# Shaping a minibinder for a Clostridium transcriptional regulator

A tyrosine on one of the target's helices offers a binder both an aromatic ring to lean on and a hydroxyl group for hydrogen bonding. Around it lie more aromatic residues, a hydrophobic loop and several glutamates. The target is a transcriptional regulator from Clostridium, possibly just one domain of it.

Target sequence: MLMDLEEEPILYSDKNPLKSDTSNEEWSDYYEEFFKKTELKGPAFVGSVIDKNDLLSGRFGRIDRLFVRVDKPDAIIKPPGLYAVTYYRGSYESIVDFYKGFMRKIKEQGLTICGDAYEEYLLNILATQNSRNFVTKISVAVKK

Starting binder, 63 residues: SPPPDSPEGKIGRRVAMPINLMQLILIRYLLKRSGKDSSKTSELIRKLIKGELTSDEALKEVP

Computed backbone of the complex, before any changes:
Amino acid sequence: MLMDLEEEPILYSDKNPLKSDTSNEEWSDYYEEFFKKTELKGPAFVGSVIDKNDLLSGRFGRIDRLFVRVDKPDAIIKPPGLYAVTYYRGSYESIVDFYKGFMRKIKEQGLTICGDAYEEYLLNILATQNSRNFVTKISVAVKK
Amino acid sequence: SPPPDSPEGKIGRRVAMPINLMQLILIRYLLKRSGKDSSKTSELIRKLIKGELTSDEALKEVP
């Protein structure tokens, strides 16, 4: 679905310095540092960014950085504009196949990807123990 | 779903692990911040980190 989105205040993590051979302990440290920075007090829709160049190269599984919507003075602005917005229902194991279909639909509609993808984990482990019921919002900046 | 040992199954698990780990660590962070017991969540994270549980097994153990 194409949507003109308003600008949104968000907090990013540092760019992910981690490589494909990164230990799970190093992932854990990266996540904890971000959550401390956010000062979150309750459940929130935390998300991941997939870099535009990774999208164009078919690398859908690499987290470029984390983000969360915040009402803080040091928040930065998520770019406003035209986005292709979709919702993935399923486990994270299958999200790469979903992205392949989504990218194909964007191209078939004559759209050009012009920014990063934003993955937002709306229905997750906090709400359900059945990963098939997870819901992930995916937004990708596009132009006609 | 693809077979676990197939290239597609291995890619899927590699993508899923960081995301599932992130959410467990968020739960632990929120429990600690609210002064609640986080020891069960910490043990799940440790087992997931060491490969003693799959992501699906860890999900079923979340309190």

Every structure and every effect on binding here is computed, not measured.

That tyrosine is the target's Tyr92. The binder's first helix runs past it and supplies most of the interface, while the second and third helices add smaller patches. All mutations are in the binder, and each variant is built on and compared with the best design so far.

## p.Ala16Leu and p.Tyr29Leu

What happens when leucine replaces both a small residue and an aromatic one in the first helix?

Prediction: The variant ranks far worse, and the starting design stays. Ala16 sits against the target's Tyr92 and Glu93, while Tyr29 lies on its Phe35, Lys36 and Leu40 and hydrogen-bonds to the Phe35 backbone. The variant cannot be placed reliably, so crowding at 16 and lost anchoring at 29 are only possible explanations.

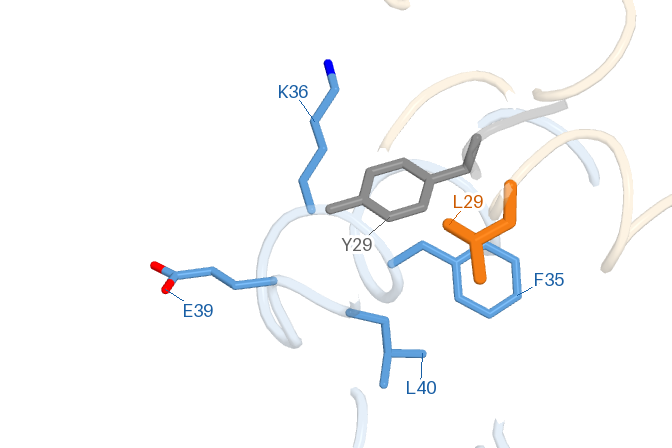
p.Tyr29Leu laid onto the earlier pose, with the old side chain gray, the new one orange, and target Phe35, Lys36 and Leu40 blue. In every panel, a dashed line is a polar contact in that particular model; a bond that most other predictions lack is treated as absent in the text.

## p.Ile25Val and p.Leu59Ile

Do two conservative swaps, in the first and third helices, matter?

Prediction: The pair ranks better and is carried forward. Val25 keeps isoleucine's contacts with target Ser28, Tyr31, Glu32 and Phe35, and Ile59 touches target Gln129 as well as Ile125 and Phe134. Binder Leu21 also reaches target Ser28. The fit may be closer, though neither mutation can claim the credit alone.

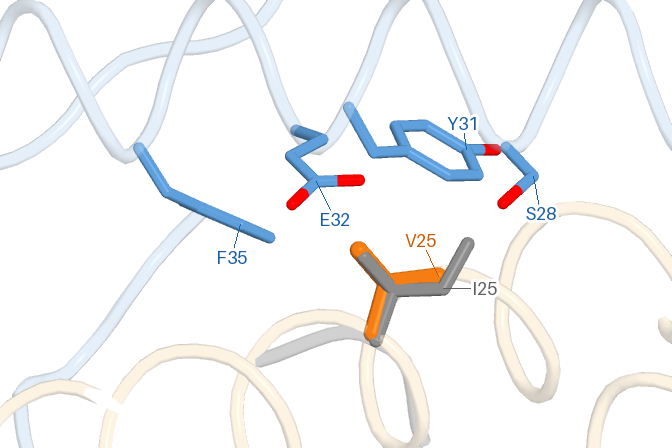
p.Ile25Val among target Ser28, Tyr31, Glu32 and Phe35.

## p.Ile59Val

What if position 59 now loses a carbon?

Prediction: The ranking hardly moves, so Ile59 stays. Valine meets the same target residues, Ile125, Gln129 and Phe134, which suggests that either branched side chain serves.

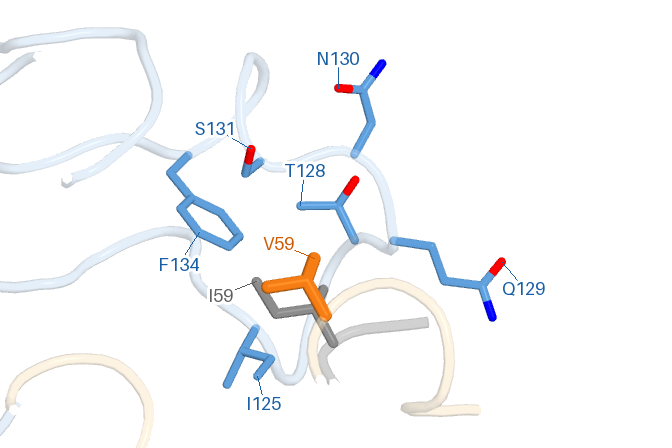
p.Ile59Val near target Ile125, Gln129 and Phe134.

## p.Asn20Val and p.Asp56Glu

How does a nonpolar residue in the first helix fare alongside a longer acid in the third?

Prediction: This variant comes out ahead, and both mutations are kept. Val20, like asparagine, rests on target Tyr92. Glu56, like aspartate, hydrogen-bonds to target Ser131 near the like-charged Glu93. Binder Met22 gains target Phe35 and Val46, while binder Leu30 loses target Lys41. Valine may suit the tyrosine ring better, but its effect is not isolated.

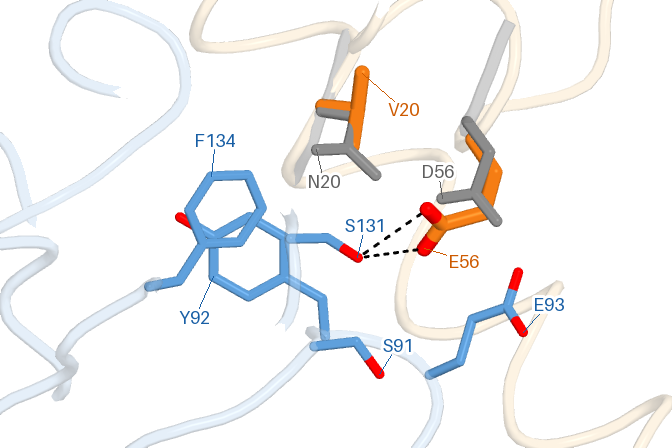
p.Asn20Val and p.Asp56Glu with target Tyr92, Glu93 and Ser131.

## p.Met17His and p.Val62Met

What follows from histidine in the first helix and methionine in the tail?

Prediction: By the model, this variant is less likely to bind, and it is set aside. Position 17 leaves target Asn24 for Tyr92 and Glu93, while Met62 keeps valine's contacts. Binder Val15 loses target Gly61 and Val96, and binder Ala16 loses target Tyr92, so the histidine may be displacing its neighbours.

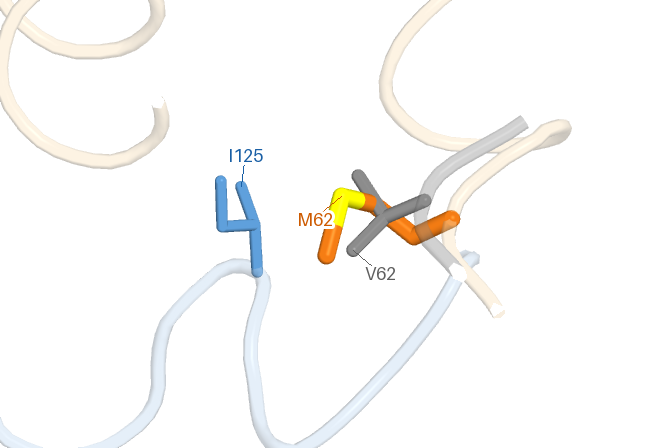
p.Val62Met beside target Ile125.

## p.Pro18Leu

What does exchanging a proline for leucine do inside the first helix?

Prediction: The mutation is expected to improve binding, and it joins the best design so far. Both residues touch target Trp27 and hydrogen-bond through their backbone to target Tyr31. Elsewhere, binder Arg13 and Arg14 gain target Glu93 and Asn24 respectively, though some hydrophobic contacts lapse. Proline lacks the amide hydrogen that a helix normally uses, so leucine plausibly steadies this segment.

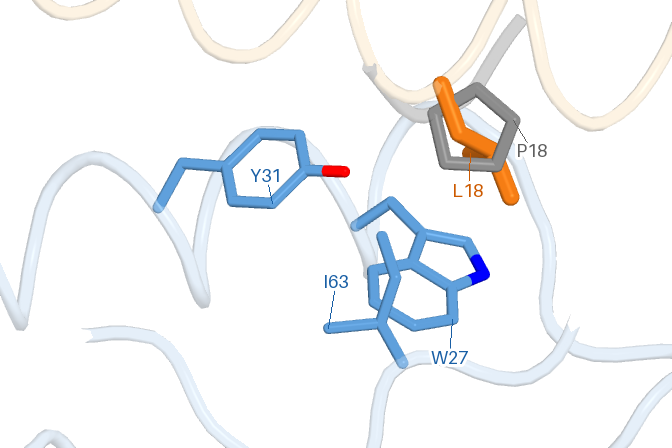
p.Pro18Leu with target Trp27, Tyr31 and Ile63.

## p.Val15Thr and p.Arg33Lys

Does the first helix respond to a hydroxyl at 15 and a shorter base at 33?

Prediction: The variant ranks about the same and is not adopted. Val15 contacts target Gly61, which threonine only grazes. Lys33 stays on target Leu40 and Lys41 but lacks arginine's hydrogen bond to the Glu39 backbone, so that bond appears dispensable.

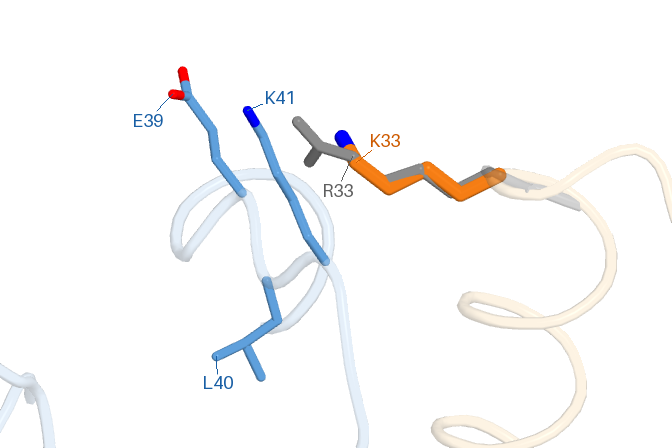
p.Arg33Lys beside target Glu39, Leu40 and Lys41.

## p.Leu21Ile and p.Leu24Trp

Suppose one mid-helix leucine changes its branching and another becomes tryptophan: what then?

Prediction: The pair comes out far behind, and both leucines stay. Position 21 trades target Tyr31 for Asn24. Trp24 still touches target Ile125, but binder Gln23 loses its hydrogen bond to that residue's backbone. The bulky ring may push the target loop away, or isoleucine may fit poorly beside it.

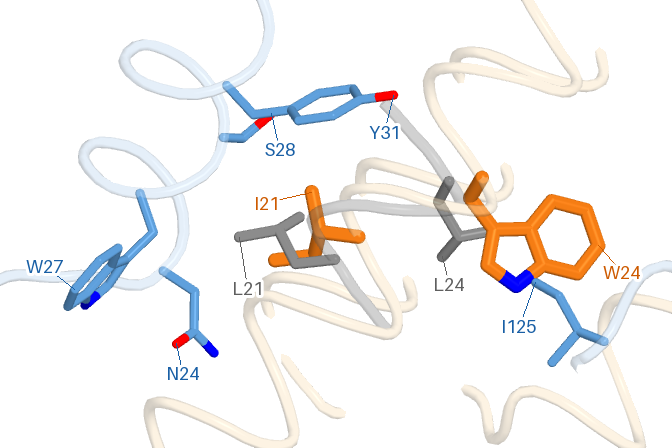
p.Leu21Ile and p.Leu24Trp with target Asn24, Ser28, Tyr31 and Ile125.

## p.Lys60Ala

What is the effect of trimming a third-helix lysine to alanine?

Prediction: There is no clear change in rank, and Lys60 remains. Its hydrogen bond to target Gln129 comes from the binder's backbone, which alanine supplies equally well.

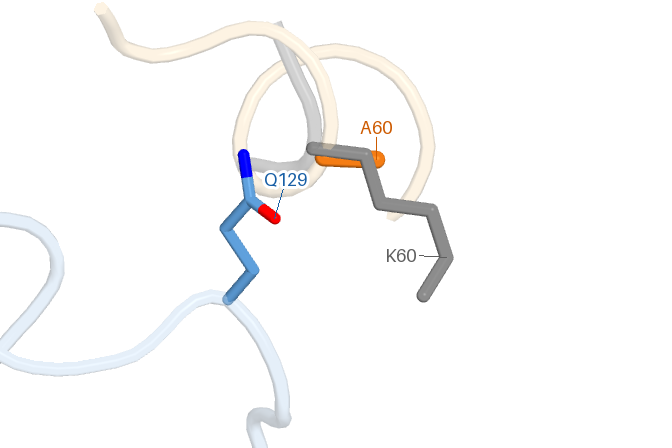
p.Lys60Ala next to target Gln129.

## p.Arg13Gln and p.Arg33Lys

What if arginines toward opposite ends of the first helix are replaced together?

Prediction: The variant draws about level, and the arginines stay. Gln13 only brushes target Glu93, and Lys33 makes little contact with target Leu40 and Lys41. The arginines' fuller contacts seem to contribute little.

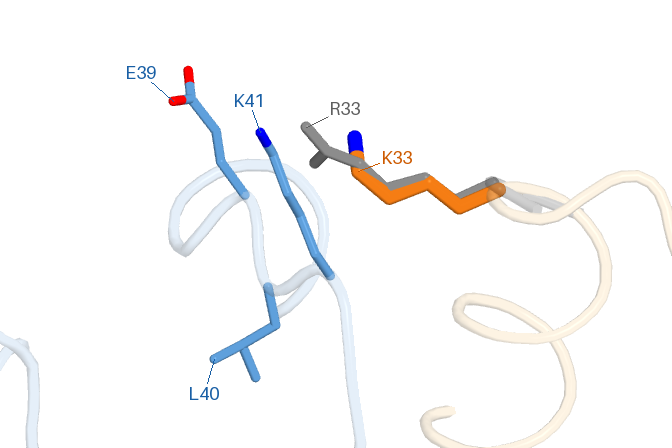
p.Arg33Lys near target Glu39, Leu40 and Lys41.

## p.Arg14Met and p.Ile49Lys

How does the design fare when the first helix loses a positive charge and the second gains one?

Prediction: It ranks worse, so neither mutation is kept. Met14 cannot make arginine's hydrogen bonds to target Asn24 and the Thr22 backbone. Lys49 keeps isoleucine's contacts with target Asn24 and Glu25 and adds a salt bridge to the latter. A new salt bridge does not guarantee a better rank, perhaps because water competes for exposed charges.

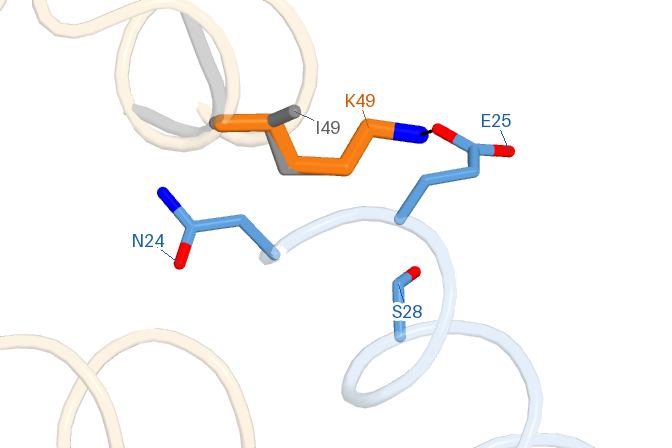
p.Ile49Lys with target Asn24, Glu25 and Ser28.

## p.Leu18Phe and p.Ile19Phe

What happens when two phenylalanines face the target's aromatic residues?

Prediction: Together they are expected to impair binding, and they are dropped. Phe18 keeps target Trp27 and Tyr31, while Phe19 adds target Ile63 to Tyr92 and Tyr121. Binder Arg14 loses its hydrogen bond to target Asn24. The contacts do not clearly explain the decline, though the rigid rings may be too bulky.

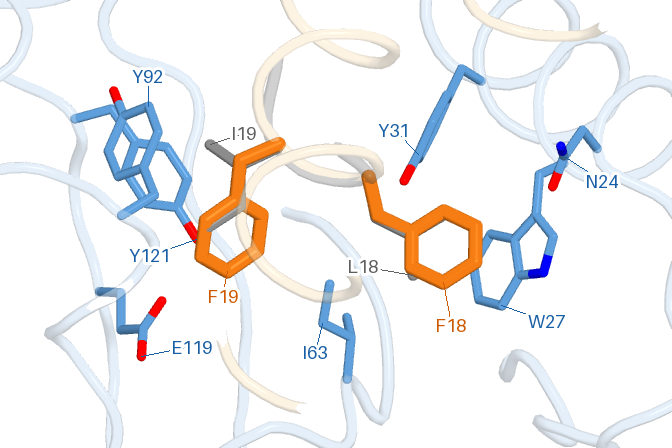
p.Leu18Phe and p.Ile19Phe among target Trp27, Tyr31, Ile63, Tyr92 and Tyr121.

## p.Arg13Gln and p.Leu30Arg

Does it matter if the first helix carries an arginine at 30 instead of 13?

Prediction: The rank is essentially unchanged, as is the best design so far. Gln13 again scarcely reaches target Glu93. Leu30 lies against target Leu40, Lys41 and Gly42, whereas Arg30 hydrogen-bonds to the target backbone at Gly42 and Ala44. Polar contacts may be compensating for lost packing.

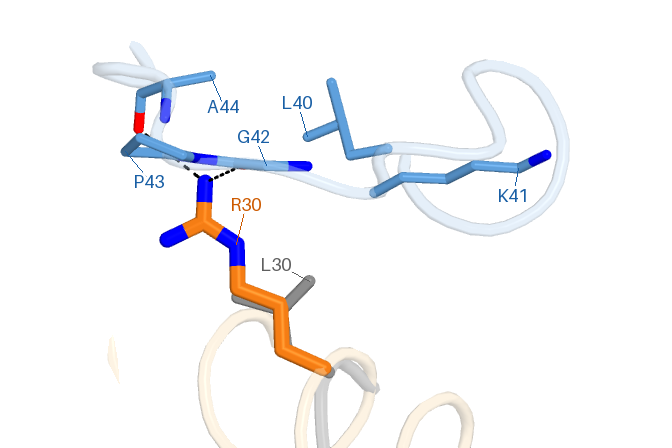
p.Leu30Arg along target residues Leu40 to Ala44.

## p.Arg14Lys and p.Met17Phe

What do lysine and phenylalanine do one helical turn apart?

Prediction: The variant comes out neither ahead nor behind and is not retained. Lys14 gives up arginine's hydrogen bonds to target Thr22 and Asn24, while Phe17 meets Asn24 as methionine does. Binder Leu18 and Leu21 gain target Ile63 and Trp27 respectively, possibly offsetting any loss.

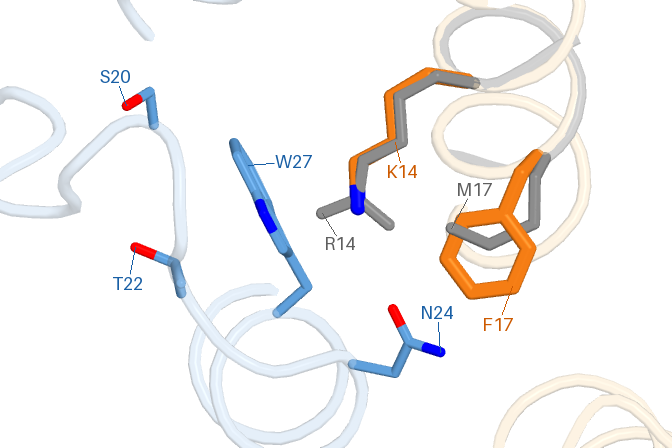
p.Arg14Lys and p.Met17Phe near target Thr22, Asn24 and Trp27.

## p.Lys60Gln

How does a neutral amide compare with lysine at 60?

Prediction: The two rank alike, so lysine stays. Gln60 keeps the backbone hydrogen bond to target Gln129 and also bonds to that residue's backbone, with no evident benefit.

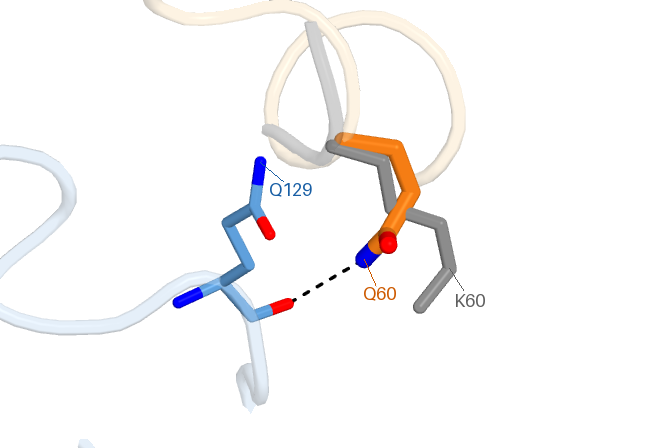
p.Lys60Gln beside target Gln129.

## p.Val15Thr

What does threonine at 15 do on its own?

Prediction: By the model, binding is about as likely as before, and Val15 remains. Threonine loosens the contact with target Gly61 and only skims Tyr92, Ile95 and Val96 on the target. Its similarity in shape to valine may be enough.

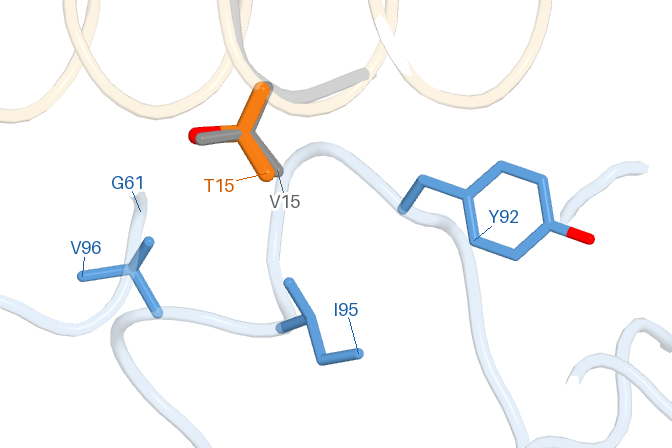
p.Val15Thr with target Gly61, Tyr92, Ile95 and Val96.

## p.Arg28Met and p.Tyr29Lys

What if methionine takes position 28 and the positive charge moves to 29?

Prediction: The variant ranks far worse and is discarded. Lys29 takes over Arg28's salt bridge to target Glu32, and Met28 finds no lasting partner. The tyrosine's contacts with target Phe35, Lys36 and Leu40 vanish, including its hydrogen bond. Both variants lacking Tyr29 fall far behind, which implicates it, although each carries a second mutation.

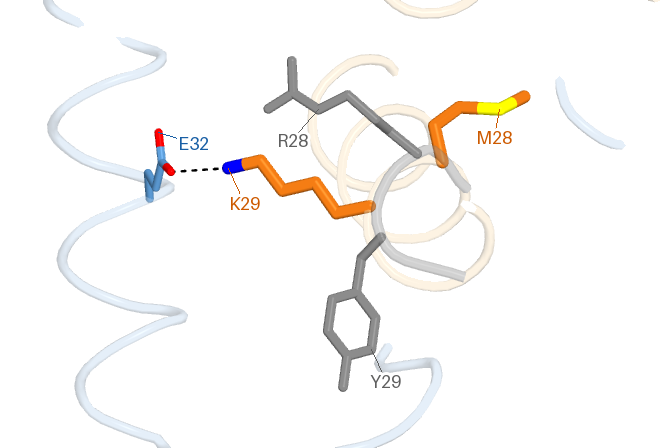
p.Arg28Met and p.Tyr29Lys near target Glu32, with the old binder laid onto the new pose.

## p.Arg14Glu and p.Met17Phe

What does reversing the charge at 14 do when phenylalanine occupies 17?

Prediction: The ranking is much the same, and neither mutation is kept. Glu14 has no stable contact with the target, and Phe17 rests on target Asn24. Arg14's hydrogen bonds thus seem optional, at least alongside Phe17. This casts suspicion on Lys49 in the earlier p.Arg14Met and p.Ile49Lys pair, without settling the matter.

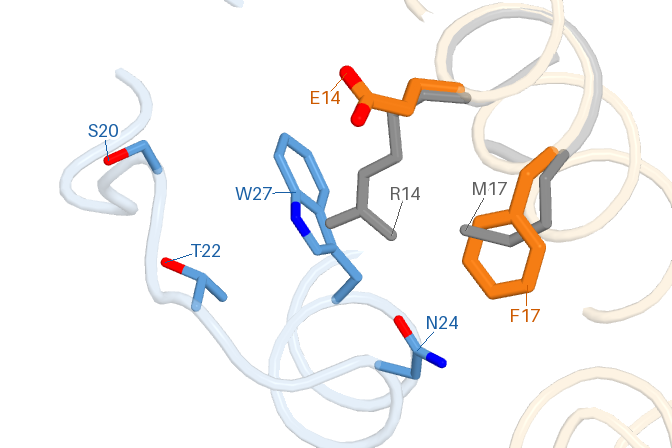
p.Arg14Glu and p.Met17Phe with target Ser20, Thr22, Asn24 and Trp27.

## What does this target want from a binder?

The best design overall carries p.Pro18Leu, p.Asn20Val, p.Ile25Val, p.Asp56Glu and p.Leu59Ile. It ranks far better than the start, and its interface is predicted with confidence.

Final sequence: SPPPDSPEGKIGRRVAMLIVLMQLVLIRYLLKRSGKDSSKTSELIRKLIKGELTSEEAIKEVP

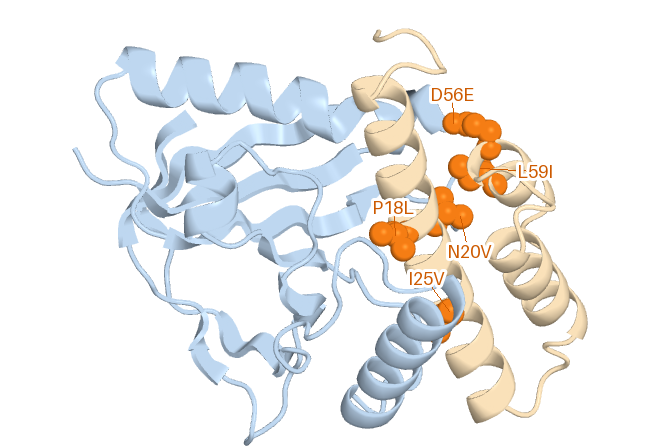
The final complex, with the target pale blue, the binder pale orange and the side chains that differ from the start as orange spheres.

The predictions favor a first helix lined with medium-sized hydrophobic side chains. Binder Leu18, Ile19, Val20, Leu21, Met22 and Val25 cover the target's Trp27, Tyr31, Phe35, Tyr92 and Tyr121, and binder Leu24 meets target Ile125. Of the adopted mutations, only leucine in place of proline at 18 shows its benefit alone.

Around this core, the favored design keeps Gln23 hydrogen-bonded to target Tyr92 and the Ile125 backbone, Arg28 paired with target Glu32, and Tyr29 against target Phe35. In the third helix, isoleucine or valine at 59 suits target Gln129 and Phe134, and Glu56 reaches target Ser131. Binder positions 13, 15, 30, 33 and 60 tolerate the substitutions tried.

The predictions argue against proline at 18 and, on the evidence of paired mutations, against replacing Tyr29 or putting large rings at 18, 19 and 24. They also disfavor His17 with Met62, and Met14 with Lys49. On this surface, a well-fitting helix appears to matter more than extra hydrogen bonds or salt bridges at the edges.